Nanobody design against a bacterial Ig-like domain-containing protein

The target is a bacterial Ig-like domain-containing protein from Bacillota, possibly just one domain of it: MRKWISAAAVGMALMALVSCGKSDHFDPNTLEQSTVGELSSDVTMRLSQEEFRSVPSELSLVITNHTGEEYTYGSEYHLEVYLDDQWYILPAEEELYFTSIGVMLQPDGINSENIAPEEYREHLPAGHYRVVKEFYGAGGEITAAAEFSISE

The starting binder is a nanobody, numbered sequentially along its chain: QVQLQESGGGLVQAGGSLRLSCAASGGTVSNYNVGWFRQAPGKEREFVAASISRIGNLYYADSVRGRFTISRDNAKNTVYLEMNSLKPEDTAVYYCAAARRTTRVVWLPGALDFWGQGTQVTVSS

Here is the predicted structure of the unmutated complex.
């Protein structure tokens, strides 16, 4: 549940942001471009379902390690939206909570986890999106993503 | 380069509140992803909360759900951890830590480059 610490003024601003989140598209001028560079081929992700009519409340994510190295990660993720041939960062509307941290992805291993995109943003307009996660191994941080679409 | 100094720790009764501060110098805090970690005696340092600079997302360990709030004051070059409804299990040395914003793994201590010296929080029953 959101904290309503600030009175009417903050509530007005939050209502405006929620209204913008309900529009039928995003304005790229209001978003930051993705800072994600090259995605890893060493660790890949896929979603159990990639096409939806509205933001899912729960979604399974399968994570595959294609290498003989081990990685660790947590349940954190972020969402991005594809606009005008570029990825843009979607800020969460709510505070996000780690349900697990320090999870091991074994060499050649496969893990799964559930994510709750509705907790990230209650509404997503029709469009093309991706879930982005980071993994930490001996060579440092790597990034993987899994794409999904919301149709009208 | 960036140096971090925690303050605001102390002794508090269960159910009480404290606000920790992490003052940055030698760098601008808005250029960093900043996290709070804690270490209880005999345990490994564990993630508490993080503020992601460019994305704006706030991440929390599940153990502090609804009780702790991380925030930034860029004008004061400071990051805060407001701790409410404190429990004896929250007793630990609390550290702030930072990585450049190109480092997105903020929950693993080994991924963070810059650390404060820590401030003790003791929650009595």
């Amino acid at each position: 549940m959101r904290k309503w610490i600030s009175a009417a003024a903050v509530g007005m601003a939050l209502m405006a942001l929620v209204s913008c989140g309900k529009s039928d598209h995003f304005d790229p001028n209001t978003l930051e471009q993705s800072t994600v560079g090259e995605l890893s081929s060493d660790v890949t992700m896929r979603l159990s379902q990639e096409e939806f009519r509205s933001v899912p409340s729960e979604l399974s994510l399968v994570i595959t390690n294609h290498t003989g190295e081990e990685y660790t990660y947590g349940s954190e993720y972020h969402l991005e939206v594809y606009l005008d041939d570029q990825w843009y960062i979607l800020p969460a509307e709510e505070e996000l909570y780690f349900t697990s941290i320090g999870v091991m992805l074994q060499p050649d291993g496969i893990n799964s986890e559930n994510i709750a995109p509705e907790e990230y943003r209650e509404h997503l307009p029709a469009g093309h999106y991706r879930v982005v996660k980071e993994f930490y191994g001996a060579g440092g941080e790597i990034t993987a993503a899994a794409e999904f679409s919301i149709s009208e | 380069q960036v140096q971090l100094q925690e303050s605001g720790g102390g002794l508090v009764q269960a159910g009480g509140s404290l606000r920790l501060s992490c003052a940055a110098s030698g760098g601008t805090v808005s250029n960093y992803n900043v996290g709070w970690f804690r270490q209880a005696p005999g345990k490994e340092r564990e993630f508490v909360a993080a503020s992601i600079s460019r994305i704006g997302n706030l991440y929390y360990a599940d153990s502090v759900r609804g009780r702790f709030t991380i925030s930034r004051d860029n004008a004061k070059n400071t990051v805060y951890l407001e701790m409410n409804s404190l429990k004896p299990e929250d007793t630990a040395v609390y550290y702030c830590a930072a990585a450049r914003r190109t480092t997105r793994v903020v929950w693993l201590p080994g991924a963070l480059d810059f650390w404060g010296q820590g401030t003790q929080v003791t929650v009595s029953s």

All structures and effects described here are computed predictions, and none has been confirmed by experiment.

Round 1. The swaps are N57L in CDR2 and T103R in CDR3. The binder's Asn57 hydrogen-bonds to target Tyr120 and the backbone of target Ala92, while its Thr103 only grazes target Glu141. Modeling suggests that, with both swaps, the binder loses affinity for the target. The variant cannot be placed reliably, and the effects of the two swaps cannot be separated. The starting design remains the parent, the best design so far.

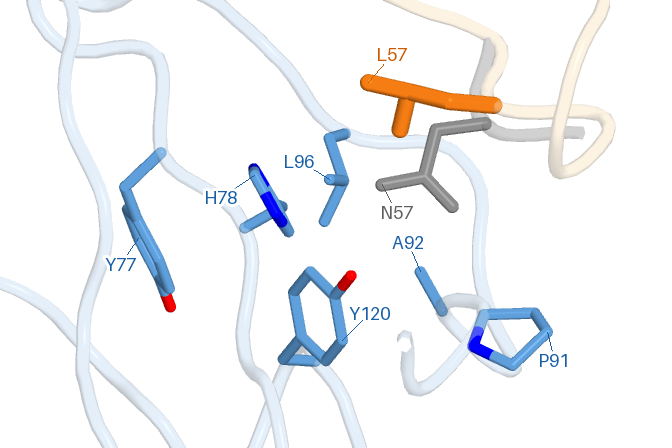
N57L overlaid on the earlier pose near target Ala92 and Tyr120, with the old side chain gray, the new one orange and target residues blue. The close-ups each come from a single predicted structure, whose polar contacts are dashed; the description keeps to bonds found in a majority of the models.

Round 2. W107F changes a CDR3 tryptophan that rests against target Tyr73, Gly74, Glu76 and Phe98 and hydrogen-bonds to Glu76. The short version: likely worse binding, so the parent stays. No dependable pose emerges. Phenylalanine is smaller and lacks the indole NH, so it probably covers less of this patch and leaves the target's carboxylate without that donor.

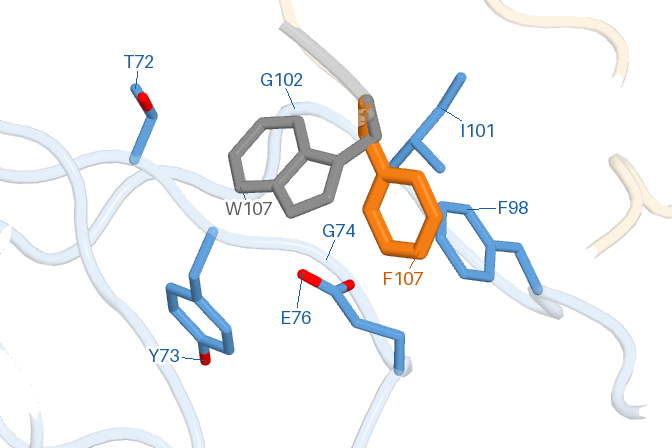
W107F overlaid on the earlier pose beside target Tyr73, Gly74, Glu76 and Phe98.

Round 3. G56R in CDR2 and A111V in CDR3 replace small binder residues with no consistent target contact. Carrying both, the binder is predicted to grip the target more strongly than the parent does. Val111 now packs against target Tyr136, and Arg56 brushes the target loop from Ala92 to Leu96. Added nonpolar contact could help, as could a positive charge near the target's Glu93, Glu94 and Glu95, though neither swap is tested alone. This variant becomes the parent.

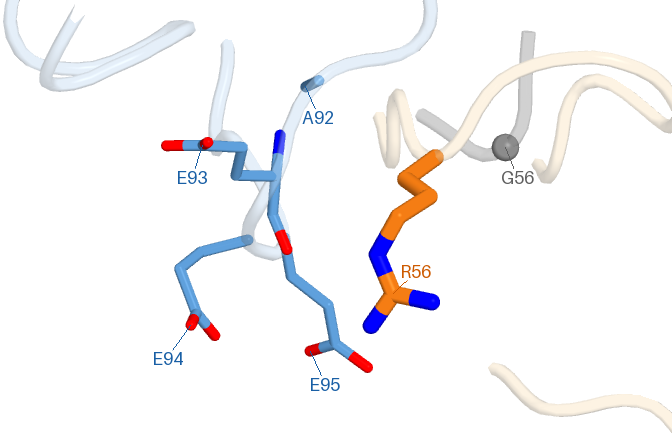
G56R beside target Ala92, Glu93, Glu94 and Glu95, with the old binder overlaid on the new pose.

Round 4. R54K is paired with R104S. In CDR2, Arg54 forms a salt bridge with target Glu32. In CDR3, Arg104 forms one with target Glu134, hydrogen-bonds to target Thr35 and Thr143, and reaches target Glu141 through its backbone. Modeling suggests that the binder roughly retains its affinity. Lys54 keeps the salt bridge and also touches target Ile89. Ser104 hydrogen-bonds to Glu141, while the binder's Val105 loses its backbone bond there. Other polar residues seem tolerable, although a gain at one position could mask a loss at the other. The parent is unchanged.

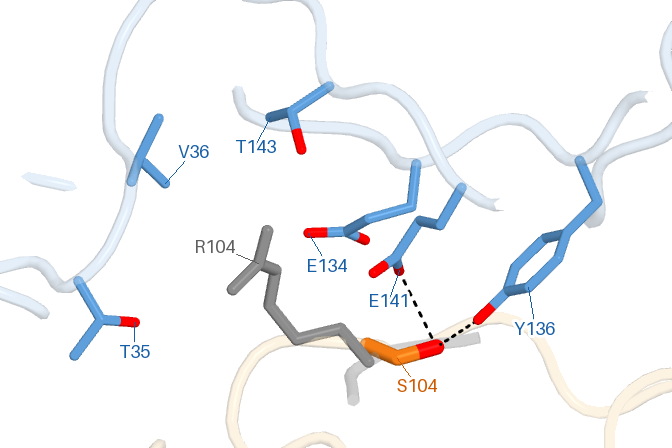
R104S among target Thr35, Glu134, Glu141 and Thr143.

Round 5. R104L alone replaces the binder arginine that bonds with target Thr35, Glu134, Glu141 and Thr143. The short version: likely worse binding, and the swap is dropped. The model finds no trustworthy pose. Unlike arginine or serine, leucine has no side-chain hydrogen bonds to offer, which probably makes it a poor match for these polar neighbors.

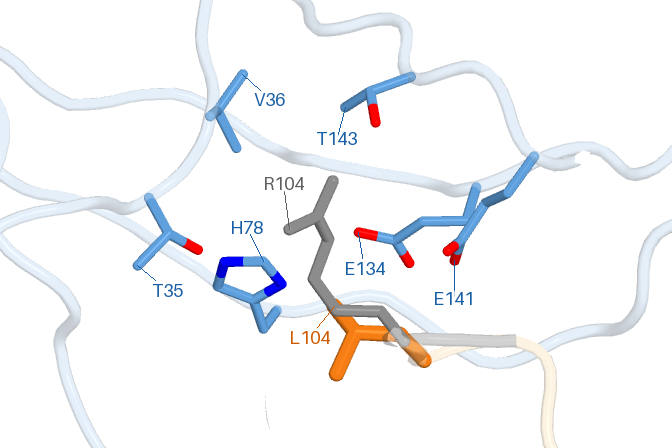
R104L with target Thr35, His78, Glu134, Glu141 and Thr143.

Round 6. R56K and Y59T both fall in CDR2. Arg56 skims target residues Ala92 to Leu96, and Tyr59 lies against target Glu76 and Phe98. Carrying these swaps, the binder is expected to form a far weaker interaction than the parent, which stays. Its position on the target is uncertain. Lysine preserves the charge whereas threonine removes a whole aromatic ring, so Y59T is the likelier cause, but the pair cannot establish that.

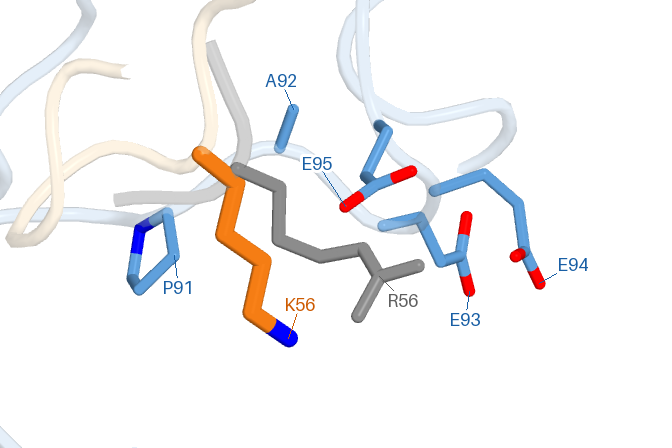
R56K beside the target stretch from Pro91 to Glu95.

Round 7. R54I and L58F also alter CDR2. Arg54 pairs with target Glu32, while Leu58 touches target Glu95 and makes a backbone hydrogen bond with target Leu96. Modeling suggests a large loss of affinity, and neither swap is kept. There is no reliable pose to inspect. Isoleucine cannot form the salt bridge that lysine preserved, and a bulky phenylalanine might disturb the backbone pairing, so either could be responsible.

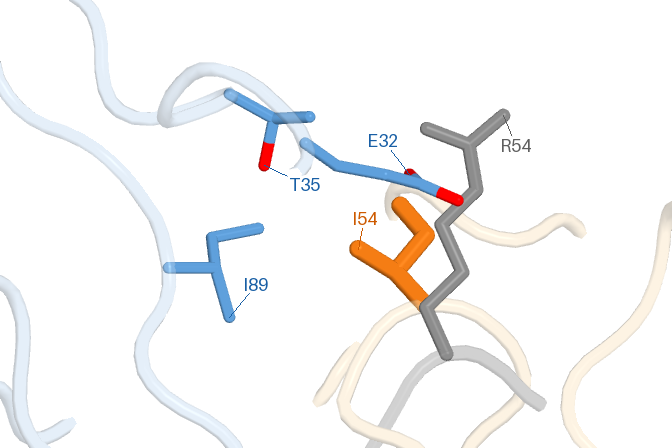
R54I near target Glu32, Thr35 and Ile89.

Round 8. N57L returns, now with G110R in CDR3. In the current parent, Asn57 touches target Phe98 and hydrogen-bonds to the backbone of target Tyr77, while Gly110 has no lasting contact. The short version: likely better binding, making this the new parent. Leu57 nestles against target Leu96 and Phe98, and Arg110 lies on target Tyr136. Nearby, the binder's Leu55-to-be-independent backbone contacts shift as well: Ile55 and Arg56 gain hydrogen bonds to the backbone of target Ala92. Leucine plausibly suits the nonpolar patch, and arginine can lie flat against an aromatic ring, but the credit cannot be divided. The contrast with round 1 shows how much a swap's partner and background can matter.

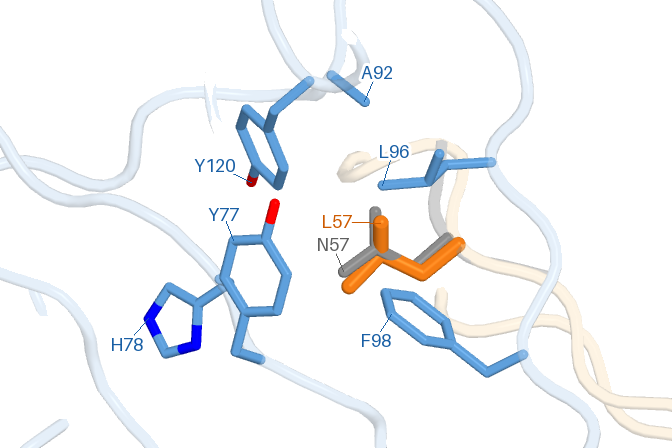
N57L among target Tyr77, His78, Leu96, Phe98 and Tyr120.

Round 9. Y59F removes just the hydroxyl from the CDR2 tyrosine lying against target Glu76 and Phe98. With this swap, the binder's predicted interaction is weaker than that of the parent, which stays. Phe59 touches the same residues, and the binder's Arg104 even regains a hydrogen bond to target Thr35, so the contacts do not explain the loss. The hydroxyl may suit the polar surroundings of Glu76.

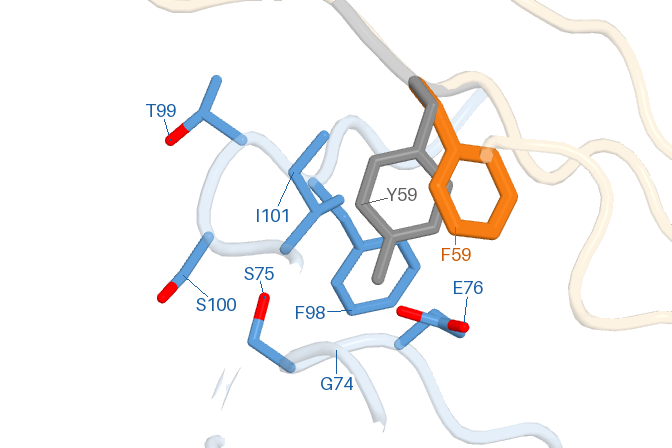
Y59F beside target Ser75, Glu76 and Phe98.

Round 10. R101S and T102V change neighbors in CDR3. Arg101 forms a salt bridge with target Glu32, and Thr102 rests on target Thr35. Modeling suggests that the binder loses much of its affinity, so both swaps are set aside. The variant has no well-defined pose. Losing the charge pair is a plausible cause, though replacing threonine's hydroxyl with a methyl group may contribute.

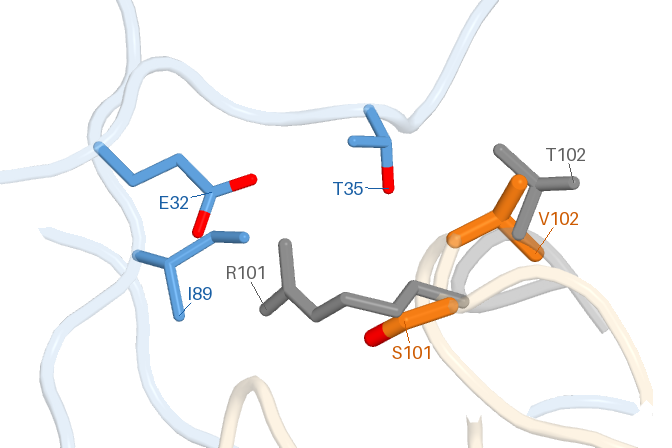
R101S and T102V overlaid on the earlier pose near target Glu32, Thr35 and Ile89.

Round 11. I55L changes a CDR2 residue that packs against target Ile89 and Pro91 and shares a backbone hydrogen bond with target Ala92. The short version: likely better binding, and the swap joins the parent. Leu55 keeps the same partners, while the binder's Thr102 eases away from target Thr35, so the contacts offer no clear explanation. Leucine branches farther from the backbone and may simply fit this nonpolar spot more comfortably.

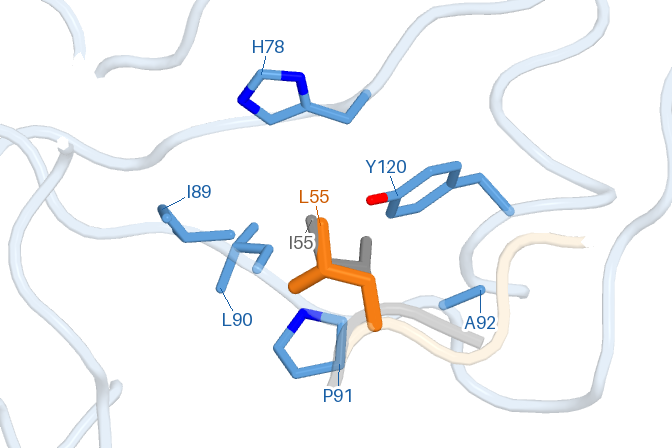
I55L with target His78, Ile89, Pro91 and Ala92.

Round 12. R104L is tried on this parent, where Arg104 hydrogen-bonds to target His78, packs against target Glu134 and bonds to target Glu141 through its backbone. Carrying the swap, the binder is predicted to interact far more weakly, and the parent stands. Leu104 touches Glu134 and makes a backbone hydrogen bond to it, but the bonds to His78 and Glu141 are gone. In CDR2, Leu57 also loses target His78 and Tyr120. As in round 5, a nonpolar side chain seems ill suited here.

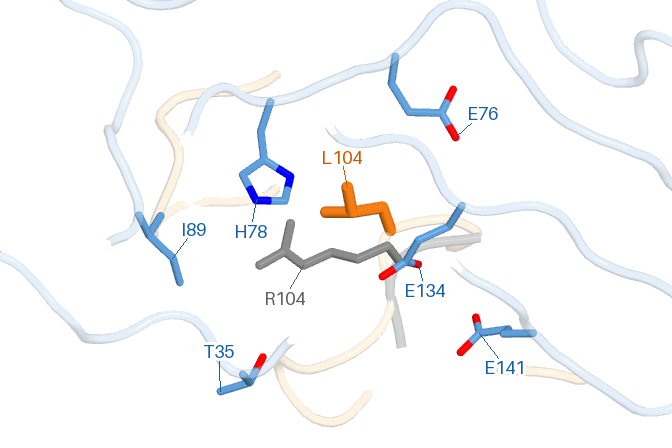
R104L among target His78, Glu134 and Glu141.

Round 13. V105S replaces a CDR3 valine that packs against target Glu134, Tyr136 and Glu141, with a backbone hydrogen bond to Glu141. Modeling suggests a steep drop in affinity, so valine stays. The variant cannot be positioned with confidence. Serine is smaller and polar, and probably fails to fill the space that valine occupies against these target strands.

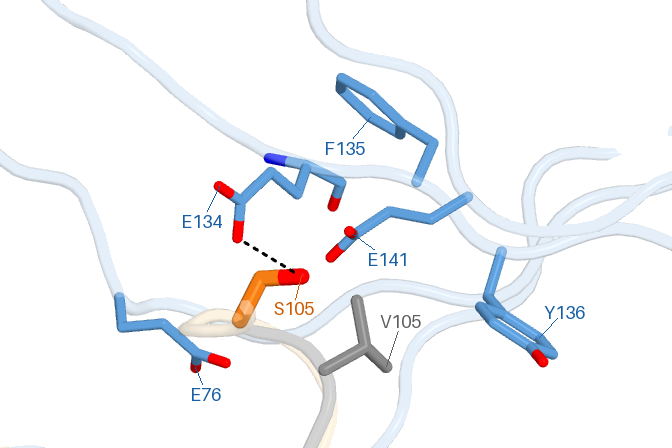
V105S beside target Glu134, Phe135, Tyr136 and Glu141.

Round 14. R104L is combined with V111L. The binder's Arg104 engages target His78, Glu134 and Glu141, and its Val111 sits on target Tyr136. The short version: likely much worse binding, with no change of parent. Leu111 still reaches Tyr136, but Leu104 keeps only its packing against Glu134. The binder's Arg56 also ends up near the like-charged target Arg121. R104L alone could account for the loss, so little is learned about V111L.

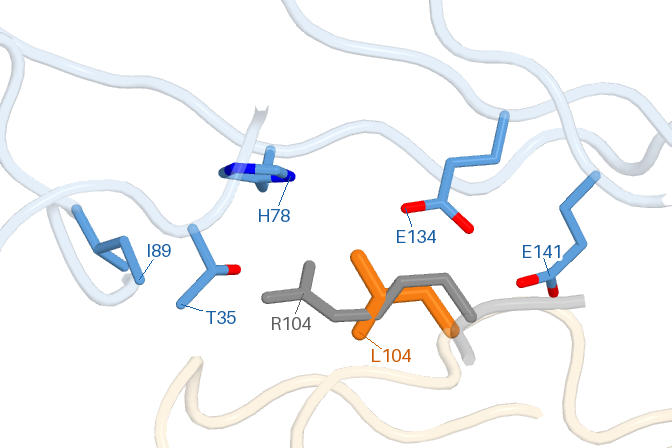
R104L near target Thr35, His78, Glu134 and Glu141.

Round 15. V34M in CDR1 accompanies V105S. Val34 has no regular target contact, whereas Val105 lies against target Glu134, Tyr136 and Glu141. With both swaps, the binder's modeled interaction is far weaker than the parent's, and neither is adopted. Met34 also stays clear of the target. Ser105 retains the backbone bond to Glu141 but loses the packing, which suggests that valine's side chain is what matters.

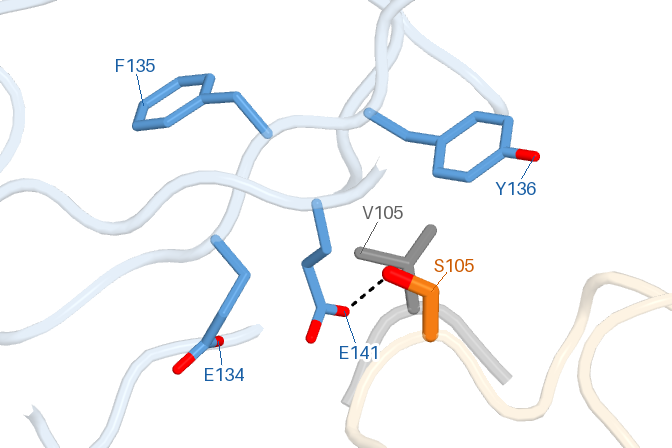
V105S with target Glu134, Tyr136 and Glu141.

Round 16. T102D puts a negative charge in CDR3, where Thr102 makes only glancing contact with target Thr35 and Glu141. Modeling suggests that the binder loses affinity, so the parent is kept. Asp102 packs against Thr35 and hydrogen-bonds to it, but the binder's Leu55 loses target Pro91, and its Leu57 loses target His78 and Tyr120. That shift, or repulsion from this acidic surface, may outweigh the new bond.

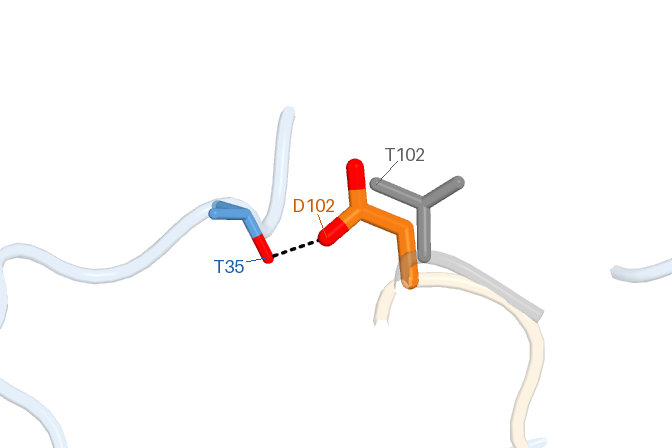
T102D next to target Thr35.

Round 17. T102D and V105S come together, replacing the threonine that grazes target Thr35 and Glu141 and the valine that packs against target Glu134, Tyr136 and Glu141. The short version: likely far worse binding, and the parent holds. Asp102 makes no stable contact, and Ser105 hydrogen-bonds to Glu141 without valine's packing. Each swap is unfavorable alone, and neither appears to compensate for the other.

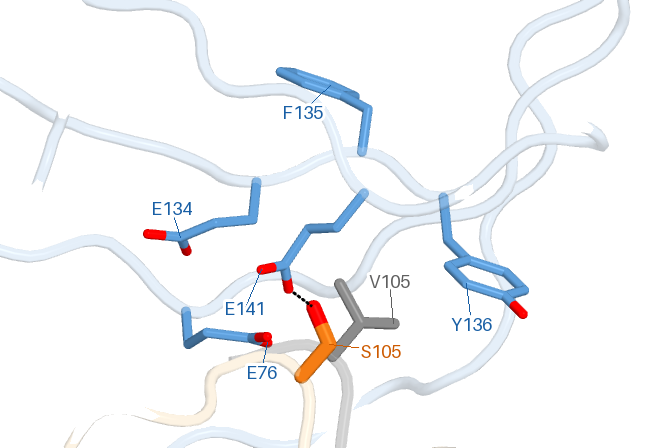
V105S among target Glu76, Glu134, Tyr136 and Glu141.

Round 18. T102D is paired with T103G. Both binder threonines lightly touch target Glu141, and Thr102 also brushes target Thr35. Carrying these swaps, the binder is expected to interact far more weakly than the parent, which remains. Asp102 just reaches Thr35, Gly103 has no steady contact, and the binder's Arg56 approaches target Arg121. The drop is larger than with T102D alone, perhaps because glycine loosens the loop that positions Arg104 and Val105.

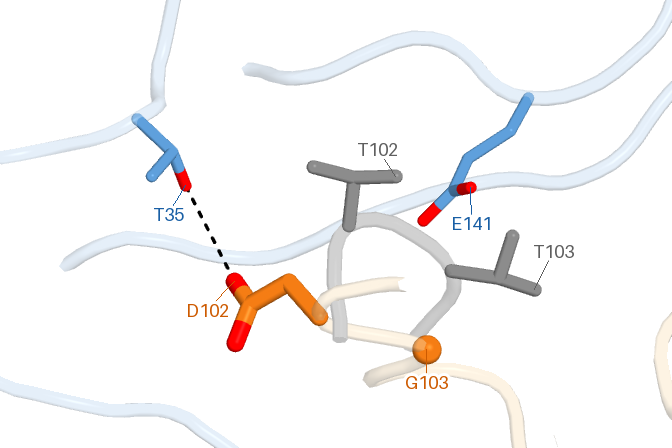
T102D and T103G near target Thr35 and Glu141.

The best design overall comes from round 11 and carries I55L, G56R, N57L, G110R and A111V. It is predicted to bind far better than the starting nanobody, with moderate confidence in the modeled interface.

Its sequence is: QVQLQESGGGLVQAGGSLRLSCAASGGTVSNYNVGWFRQAPGKEREFVAASISRLRLLYYADSVRGRFTISRDNAKNTVYLEMNSLKPEDTAVYYCAAARRTTRVVWLPRVLDFWGQGTQVTVSS

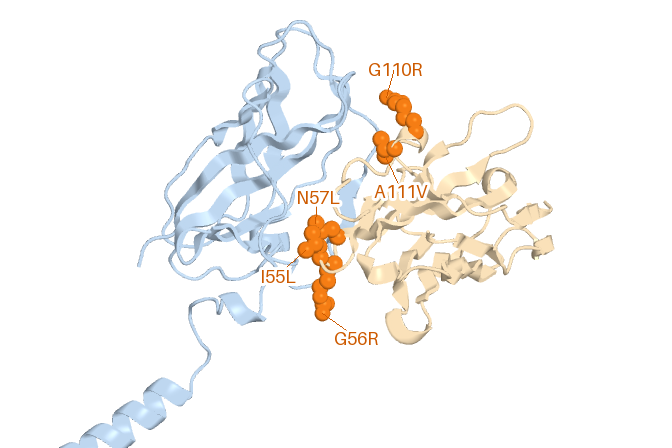
The whole final complex, with the target pale blue, the binder pale orange and the side chains that differ from the start as orange spheres.

The predictions favor a binder whose CDR2 and adjoining framework pair backbone to backbone with target Ala92, Leu96 and Phe98. Along that stretch, they favor Leu55 against target Ile89 and Pro91, and Tyr59, hydroxyl included, against target Glu76 and Phe98. Arg56 by the target's acidic loop and Leu57 in the patch around target Leu96, Phe98 and Tyr120 also fit, though each arrives with a second swap.

In CDR3, the predictions favor Trp107 bonding to target Glu76, valine's nonpolar bulk at 105, and a hydrogen-bonding side chain such as arginine at 104. Target Tyr136 is covered by the binder's Val105, Leu108, Arg110 and Val111, the last two also supported only by paired swaps. Positive charge at binder positions 54 and 101, near target Glu32, seems worth keeping, again on paired evidence.

The changes to avoid, by these predictions, are leucine at binder position 104, serine at 105, phenylalanine at 59 or 107, and aspartate at 102, especially with glycine at 103.